# A helical minibinder against a DUF4873 protein

The starting design is an 88-residue minibinder that lays helices 1 and 4 across the strands and neighbouring loops of a DUF4873 domain-containing protein from Streptomycetaceae. Every structure here, like every gain, loss or tie, is computed rather than measured.

Target: MTSPVYRGPALLLADGLEIPVQAELTGNVPEVGLPGWTGMLESDDTRFSAGTVRFGRLRLPDGWEGGFAVMRRLLGVSTVWVRGNDVEVSPADWPRTTPAPPDAGRKRPATG

Starting design: SLKEKLRELLDELIDLYAEVADKIEKNKSDIKKARKLGVKFINKAYKLEGESSKLKKFIIKSIKKSKSAEAIKNYISYIVAYFANLAN

Co-folded model of the target and the binder:
């Protein structure tokens, strides 16, 4: 059993601000433990790194959007730990972040 | 407005969460004390932010059964995220 993950760009929405961030998220699927998701958000934007954002919504590519609260800020690296729930949306619906595939060297025919 | 009031109370809750999570970690070898700290946080959160509910009772029972500080911190952080979702 593996938890859903998302690594990639996201948009932090808080108090009318829209702040691009880099996100590393881990979700829970129905199994042992609490439902929801956690992750790290990072940005050099001064509105973000100054520590004024305490909670908001996180929008991913393909429209996934979920509410979160900042649990801890990492001093000096402009990174926060966040936690969200799964009341409105599920981490299973996160867009796939495609890691660089292993170099298979094969060519695929056109779809059809 | 109600959402704006909830957002202001959420700021206070997040500050309380940070304080309580630190105390729970400092007491990680005393699980009974860590459980009491977690339960106190949940009760305070519901006095600040909202109504008593089945979720509150479930989380308190879960904290009382927890065997690690990490699990207790996860339960209290979940409640913060729940209220953040209501405020947004």
């Amino acid at each position: 059993m593996t938890s859903p993950v998302y690594r990639g760009p996201a948009l932090l929405l808080a108090d009318g601000l829209e702040i691009p961030v880099q996100a590393e998220l881990t979700g829970n699927v129905p199994e042992v433990g609490l439902p929801g998701w956690t992750g790290m958000l990072e940005s050099d934007d001064t509105r973000f790194s100054a520590g004024t954002v305490r909670f908001g919504r996180l929008r991913l590519p393909d429209g996934w959007e979920g509410g979160f609260a900042v649990m801890r800020r990492l001093l000096g690296v402009s990174t926060v730990w966040v936690r969200g729930n799964d009341v409105e949306v599920s981490p299973a619906d996160w867009p796939r972040t495609t890691p660089a595939p292993p170099d298979a060297g094969r060519k695929r025919p056109a779809t059809g | 407005s109600l959402k704006e009031k909830l957002r202001e109370l959420l700021d206070e809750l997040i500050d309380l969460y940070a304080e309580v999570a630190d105390k729970i970690e400092k007491n990680k070898s005393d699980i009974k004390k860590a459980r009491k700290l977690g339960v106190k946080f949940i009760n305070k959160a519901y006095k600040l932010e909202g109504e008593s509910s089945k979720l509150k009772k479930f989380i308190i029972k879960s904290i009382k059964k927890s065997k690690s500080a990490e699990a207790i911190k996860n339960y209290i952080s979940y409640i913060v995220a729940y209220f953040a979702n209501l405020a947004n």

On helix 1, R7 and L10 rest against target F55, I14 meets target R54, and D11 and D15 form salt bridges with that arginine. Binder Y17, S77 and V80 gather around target M71. Helix 4 also sets Y75 and Y78 against target loop residue L34, and A81 and A84 against the strands.

## Helices 1 and 4 across the strands

Step 1 makes I14->Y and Y82->S. I14 lies against target R54, while Y82 only grazes target N85. Predicted binding is about unchanged, and the starting design remains the parent. Y14 keeps the arginine contact and hydrogen bonds to the backbone of target V70, and S82 hydrogen bonds to target N85, with no evident net benefit.

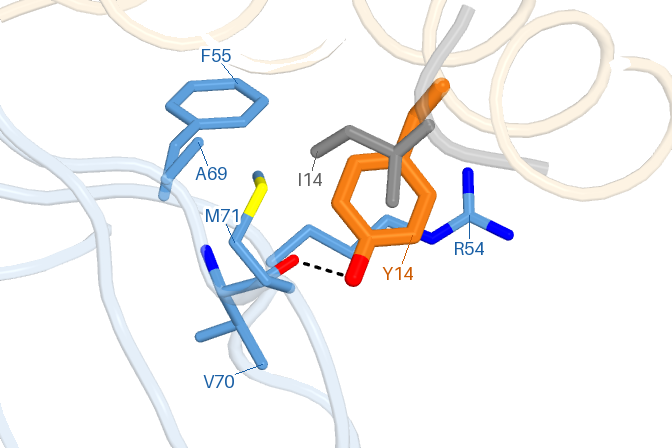
I14->Y near target R54, F55 and V70, with the old side chain gray, the new one orange and target residues blue. Throughout, dashed lines are the polar contacts of just the one model drawn; the text follows the consensus of the predictions, so the two can differ.

Step 2 combines Y75->L, A81->L and N85->A. Y75 touches target L34, A81 touches target R83 and G84, and binder N85 meets the target's own N85. The modelled interaction gets far weaker, and the binder cannot be placed reliably. Leucine may be too long for position 81, though the other mutations could contribute.

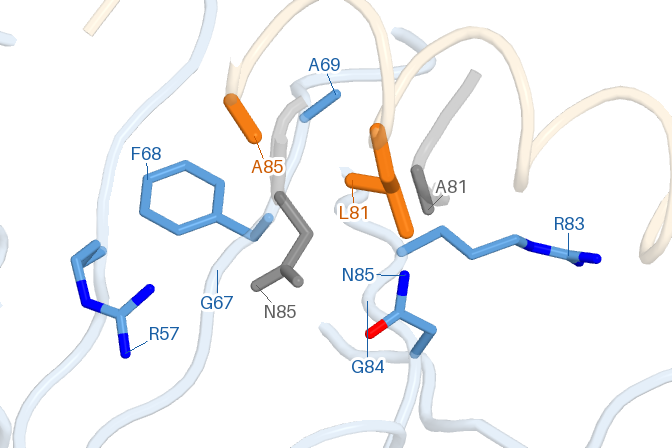
Binder A81->L and N85->A opposite target R83, G84 and N85.

In step 3, L10->R, Y78->D and A81->P replace residues contacting target F55, L34 and the R83–G84 pair, respectively. The predicted loss is large, with no dependable pose. Proline probably disrupts helix 4, and aspartate is a poor partner for leucine.

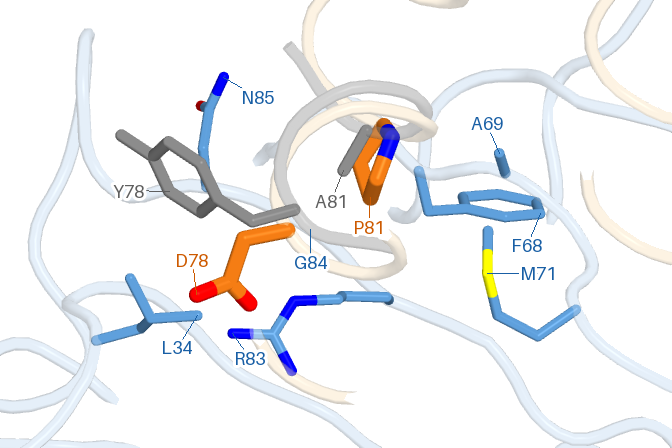
Y78->D and A81->P, laid onto the parent's pose, near target L34, R83 and G84.

Step 4 exchanges aromatics: Y17->W at target M71, and Y75->F and Y78->F at target L34. The variant scores below the parent, and its placement is uncertain. All three tyrosine hydroxyls disappear and one ring grows, so either polarity or shape could be responsible.

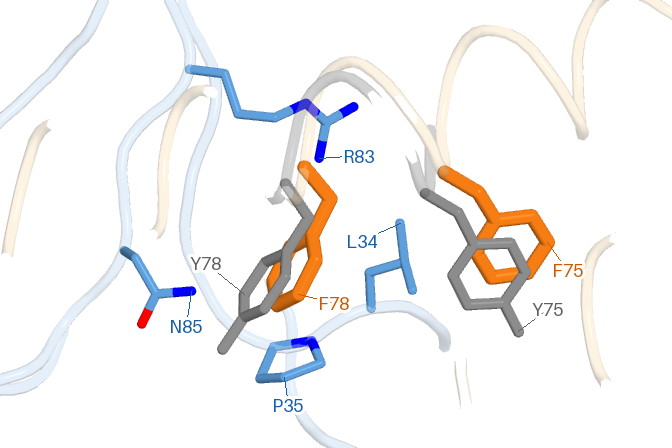
Y75->F and Y78->F beside target L34, P35 and R83.

Step 5 brings L10->Y, A84->F and N88->S. L10 contacts target F55, A84 faces target A69, and the terminal N88 lies on target G56 and R57. The set is predicted to impair binding severely, and no credible pose emerges. A ring at 84 may hold the helix away from the strands.

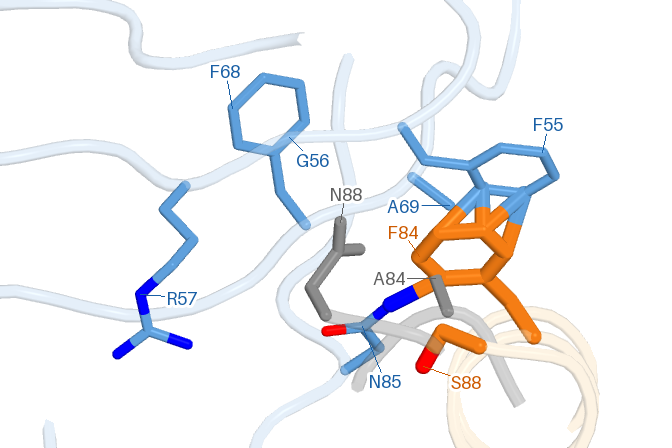
A84->F and N88->S near target G56, R57 and A69.

Step 6 makes A81->N, over target R83 and G84, and A84->Y, over target A69. The result is a large predicted loss without a settled pose. Since only these alanines change, at least one seems to occupy a site sensitive to bulk or polarity.

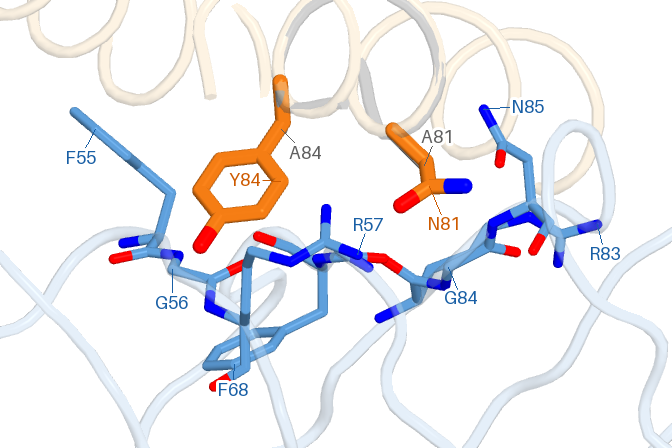
A81->N and A84->Y, laid onto the parent's pose, near target F55, R83 and G84.

Step 7 pairs Y17->R with A84->D, at contacts with target M71 and A69. It scores far below the parent and has no trustworthy placement. Both mutations put charge against nonpolar side chains, where shedding water is likely to be costly.

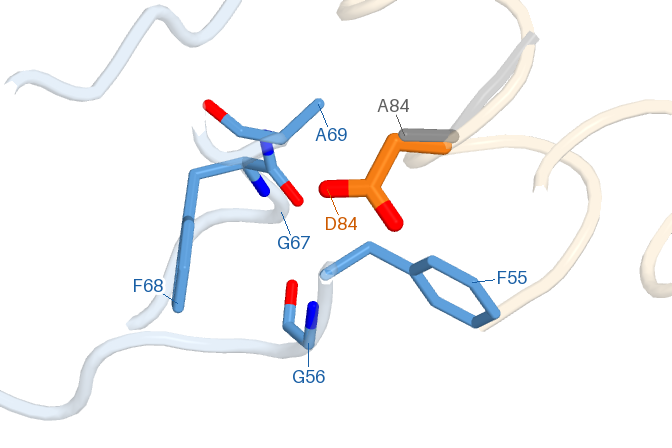
A84->D, laid onto the parent's pose, beside target F55 and A69.

## The target's L34 loop and F55 edge

Step 8 makes I59->T on helix 3 and Y78->F on helix 4, where both original residues touch target L34. The modelled interaction weakens, leaving the pose in doubt. Y78->F also features in step 4, hinting that the hydroxyl matters, but the loss of nonpolar surface at 59 is equally plausible.

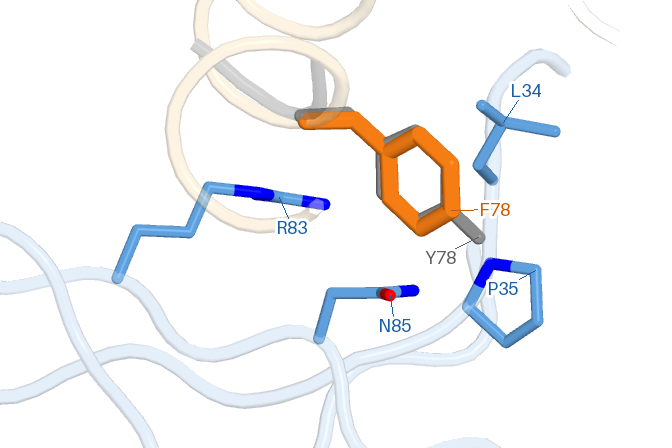
Y78->F among target L34, R83 and N85.

Step 9 introduces R7->E, Y75->W and S77->Y. R7 leans on target F55 and Y75 on target L34, while S77 touches target M71 and hydrogen bonds to target R83. Predicted binding falls sharply, with no reliable complex to inspect. Replacing the small serine with a ring could cost both fit and a hydrogen bond, though its effect is not isolated.

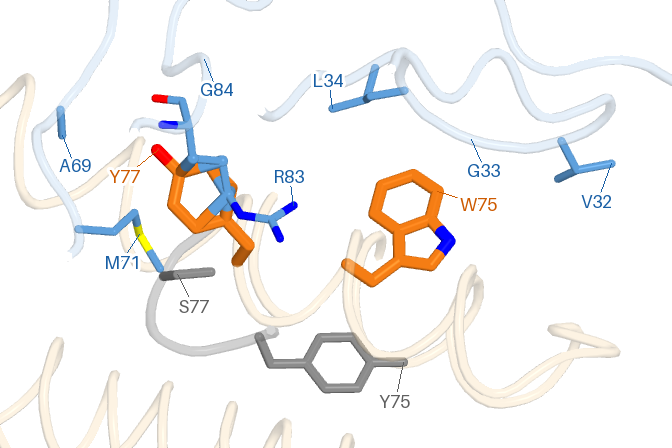
S77->Y and Y75->W near target L34, M71 and R83.

Step 10 changes helix 1 with R7->K and A18->M. R7 contacts target F55, whereas A18 has no consistent partner. The modelled interaction gets stronger, and this variant becomes the parent. K7 stays on target F55, and M18 reaches target V70. The added nonpolar contact is an attractive explanation, although the lysine may share the credit.

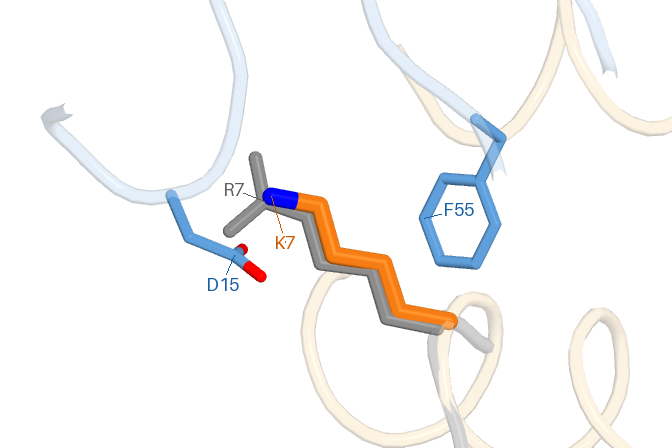
R7->K beside target D15 and F55.

Step 11 applies S68->N, N74->E and Y75->F. In the parent, S68 skims target E31, N74 touches target V32, and Y75 covers target V32 and L34. This gives a predicted loss. E74 forms a salt bridge with target R83, but N68 makes no lasting contact, and neither E74 nor F75 retains target V32. The new charge pair apparently does not make up for reduced contact with the loop.

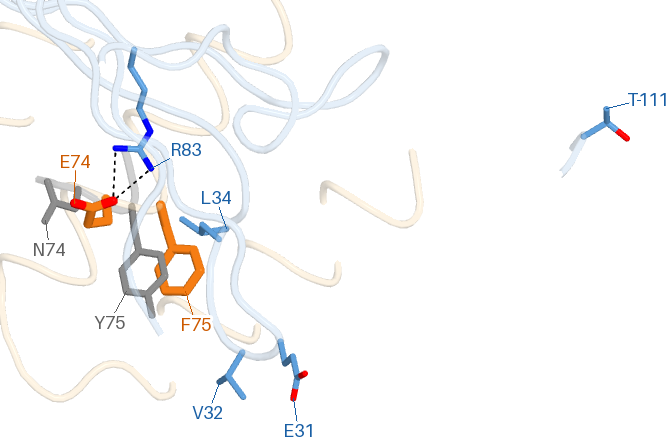
N74->E and Y75->F near target V32, L34 and R83.

## Around target R83, G84 and N85

Step 12 makes S77->F and Y82->T. S77 engages target M71 and R83, and Y82 brushes target N85. The variant scores below the parent. F77 spreads over target A69, M71 and R83 through N85 but cannot make serine's hydrogen bond, and T82 has no steady partner. The binder shifts: I14 gains target M71 and Y17 hydrogen bonds to target R83, while K7 leaves target F55, V80 leaves target M71, and binder D15 loses its salt bridge to target R54. The ring seems to make room for itself at the expense of contacts elsewhere.

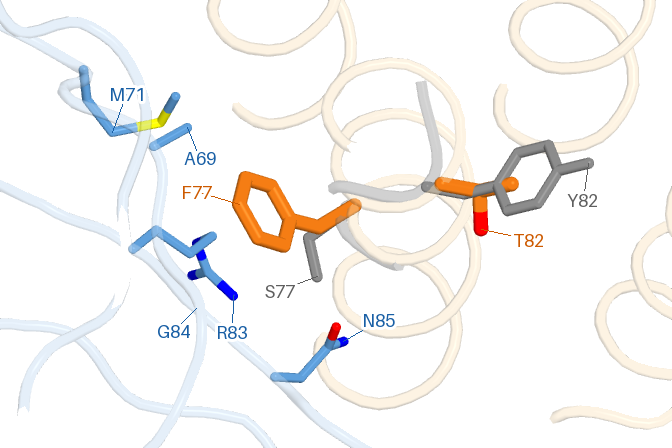
S77->F and Y82->T near target M71, R83 and N85, with the parent laid onto the new pose.

In step 13, I14->N replaces a contact with target R54 and F55, and A81->D one with target R83 and G84. The modelled interaction is much weaker, and its geometry is unresolved. Even with an arginine nearby, aspartate may be too enclosed at 81, and asparagine removes nonpolar surface at 14.

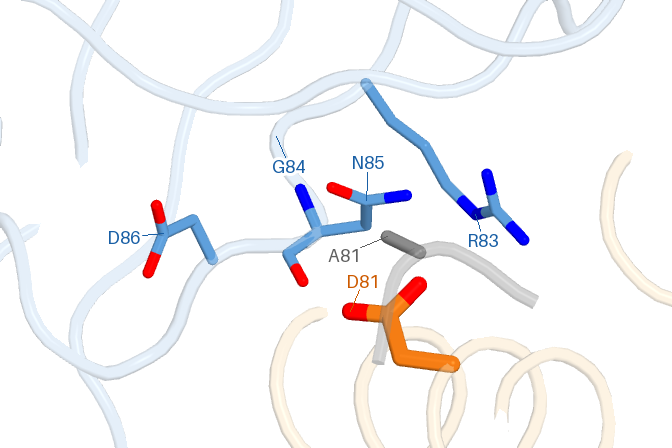
A81->D opposite target R83, G84, N85 and D86.

Step 14 combines I14->V, K23->E and A81->V. I14 lies on target R54 and F55, K23 has no regular target contact, and A81 sits over target R83 and G84. The predicted gain is large, and all three mutations pass into the new parent. V81 extends its reach to target N85, V14 keeps only target R54, and E23 still has no partner. Elsewhere, binder K7, D15 and A71 gain packing against target D15, R54 and V32, respectively, while A84 leaves target A69 and the two N85 residues separate. Compact, nonpolar valine plausibly fills a shallow space at 81, but no variant tests it alone.

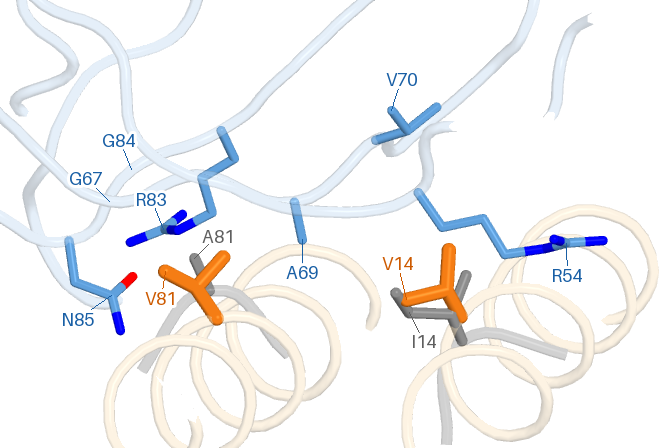
A81->V and I14->V with target R54, R83, G84 and N85.

Step 15 makes L10->K, at target F55, and Y82->H, at the fringe of target N85. The variant scores about level with the parent, which is retained. K10 still lies on target F55, presumably through its methylene groups, and H82 remains marginal. Binder N85 gains target G67, while M18 loses target V70 and V80 loses target M71.

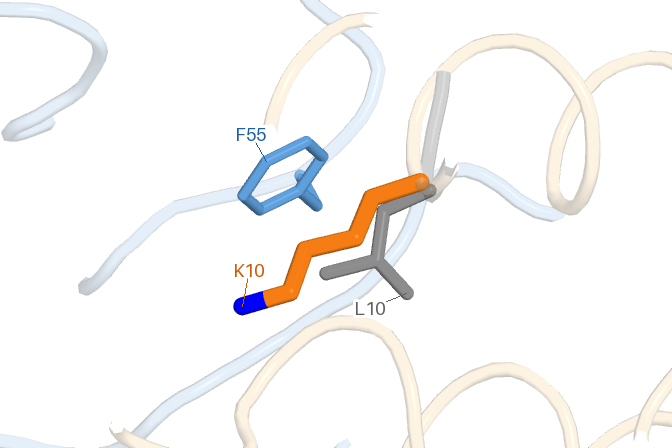
L10->K against target F55, with the parent laid onto the new pose.

Step 16 pairs L48->I, at a helix 2 position with no stable target contact, with Y82->H, where tyrosine just reaches target N85. Predicted binding holds steady, and the parent stays. I48 remains out of contact and H82 lightly touches target N85, A104 and G105. Binder F58 picks up target P101, and V80 loses target M71. Position 82 appears peripheral.

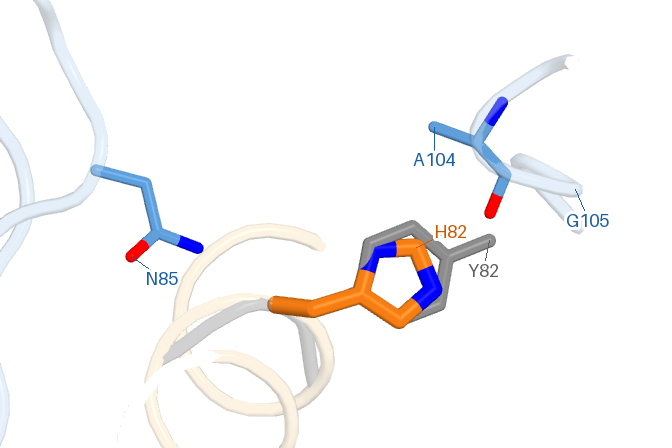
Y82->H near target N85, A104 and G105, with the parent laid onto the new pose.

## The interface as a whole

The best design comes from step 14. It carries R7->K, I14->V, A18->M, K23->E and A81->V, scores far above the start, and has a confidently modelled interface.

Final design: SLKEKLKELLDELVDLYMEVADEIEKNKSDIKKARKLGVKFINKAYKLEGESSKLKKFIIKSIKKSKSAEAIKNYISYIVVYFANLAN

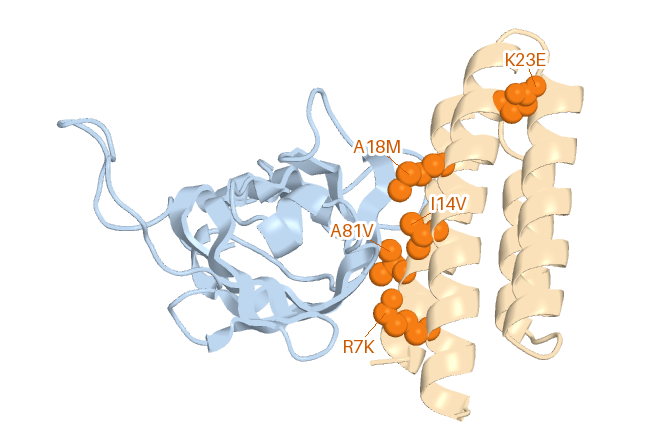
The final complex, with the target pale blue, the binder pale orange and side chains that differ from the start as orange spheres.

On helix 1, the predictions favor hydrocarbon against target F55, from leucine or a lysine stem at 10, and Y17 and M18 over the nonpolar patch of target V70 and M71. V14 adds packing on target R54, and salt bridges join binder K7 to target D15 and binder D15 to target R54.

On helix 4, they favor compact side chains facing the strands: serine at 77 to hydrogen bond with target R83, valine at 80 and 81, and alanine at 84. Binder F58, A71, N74, Y75 and Y78 cover the target loop from V32 to L34, with N74 hydrogen bonding to its backbone.

The modelled losses argue against rings at 77 or 84, charge at 17 or 84, leucine, proline or polar residues at 81, and replacing either tyrosine on the target loop. Because every step changes several residues, these preferences remain inferences from combinations.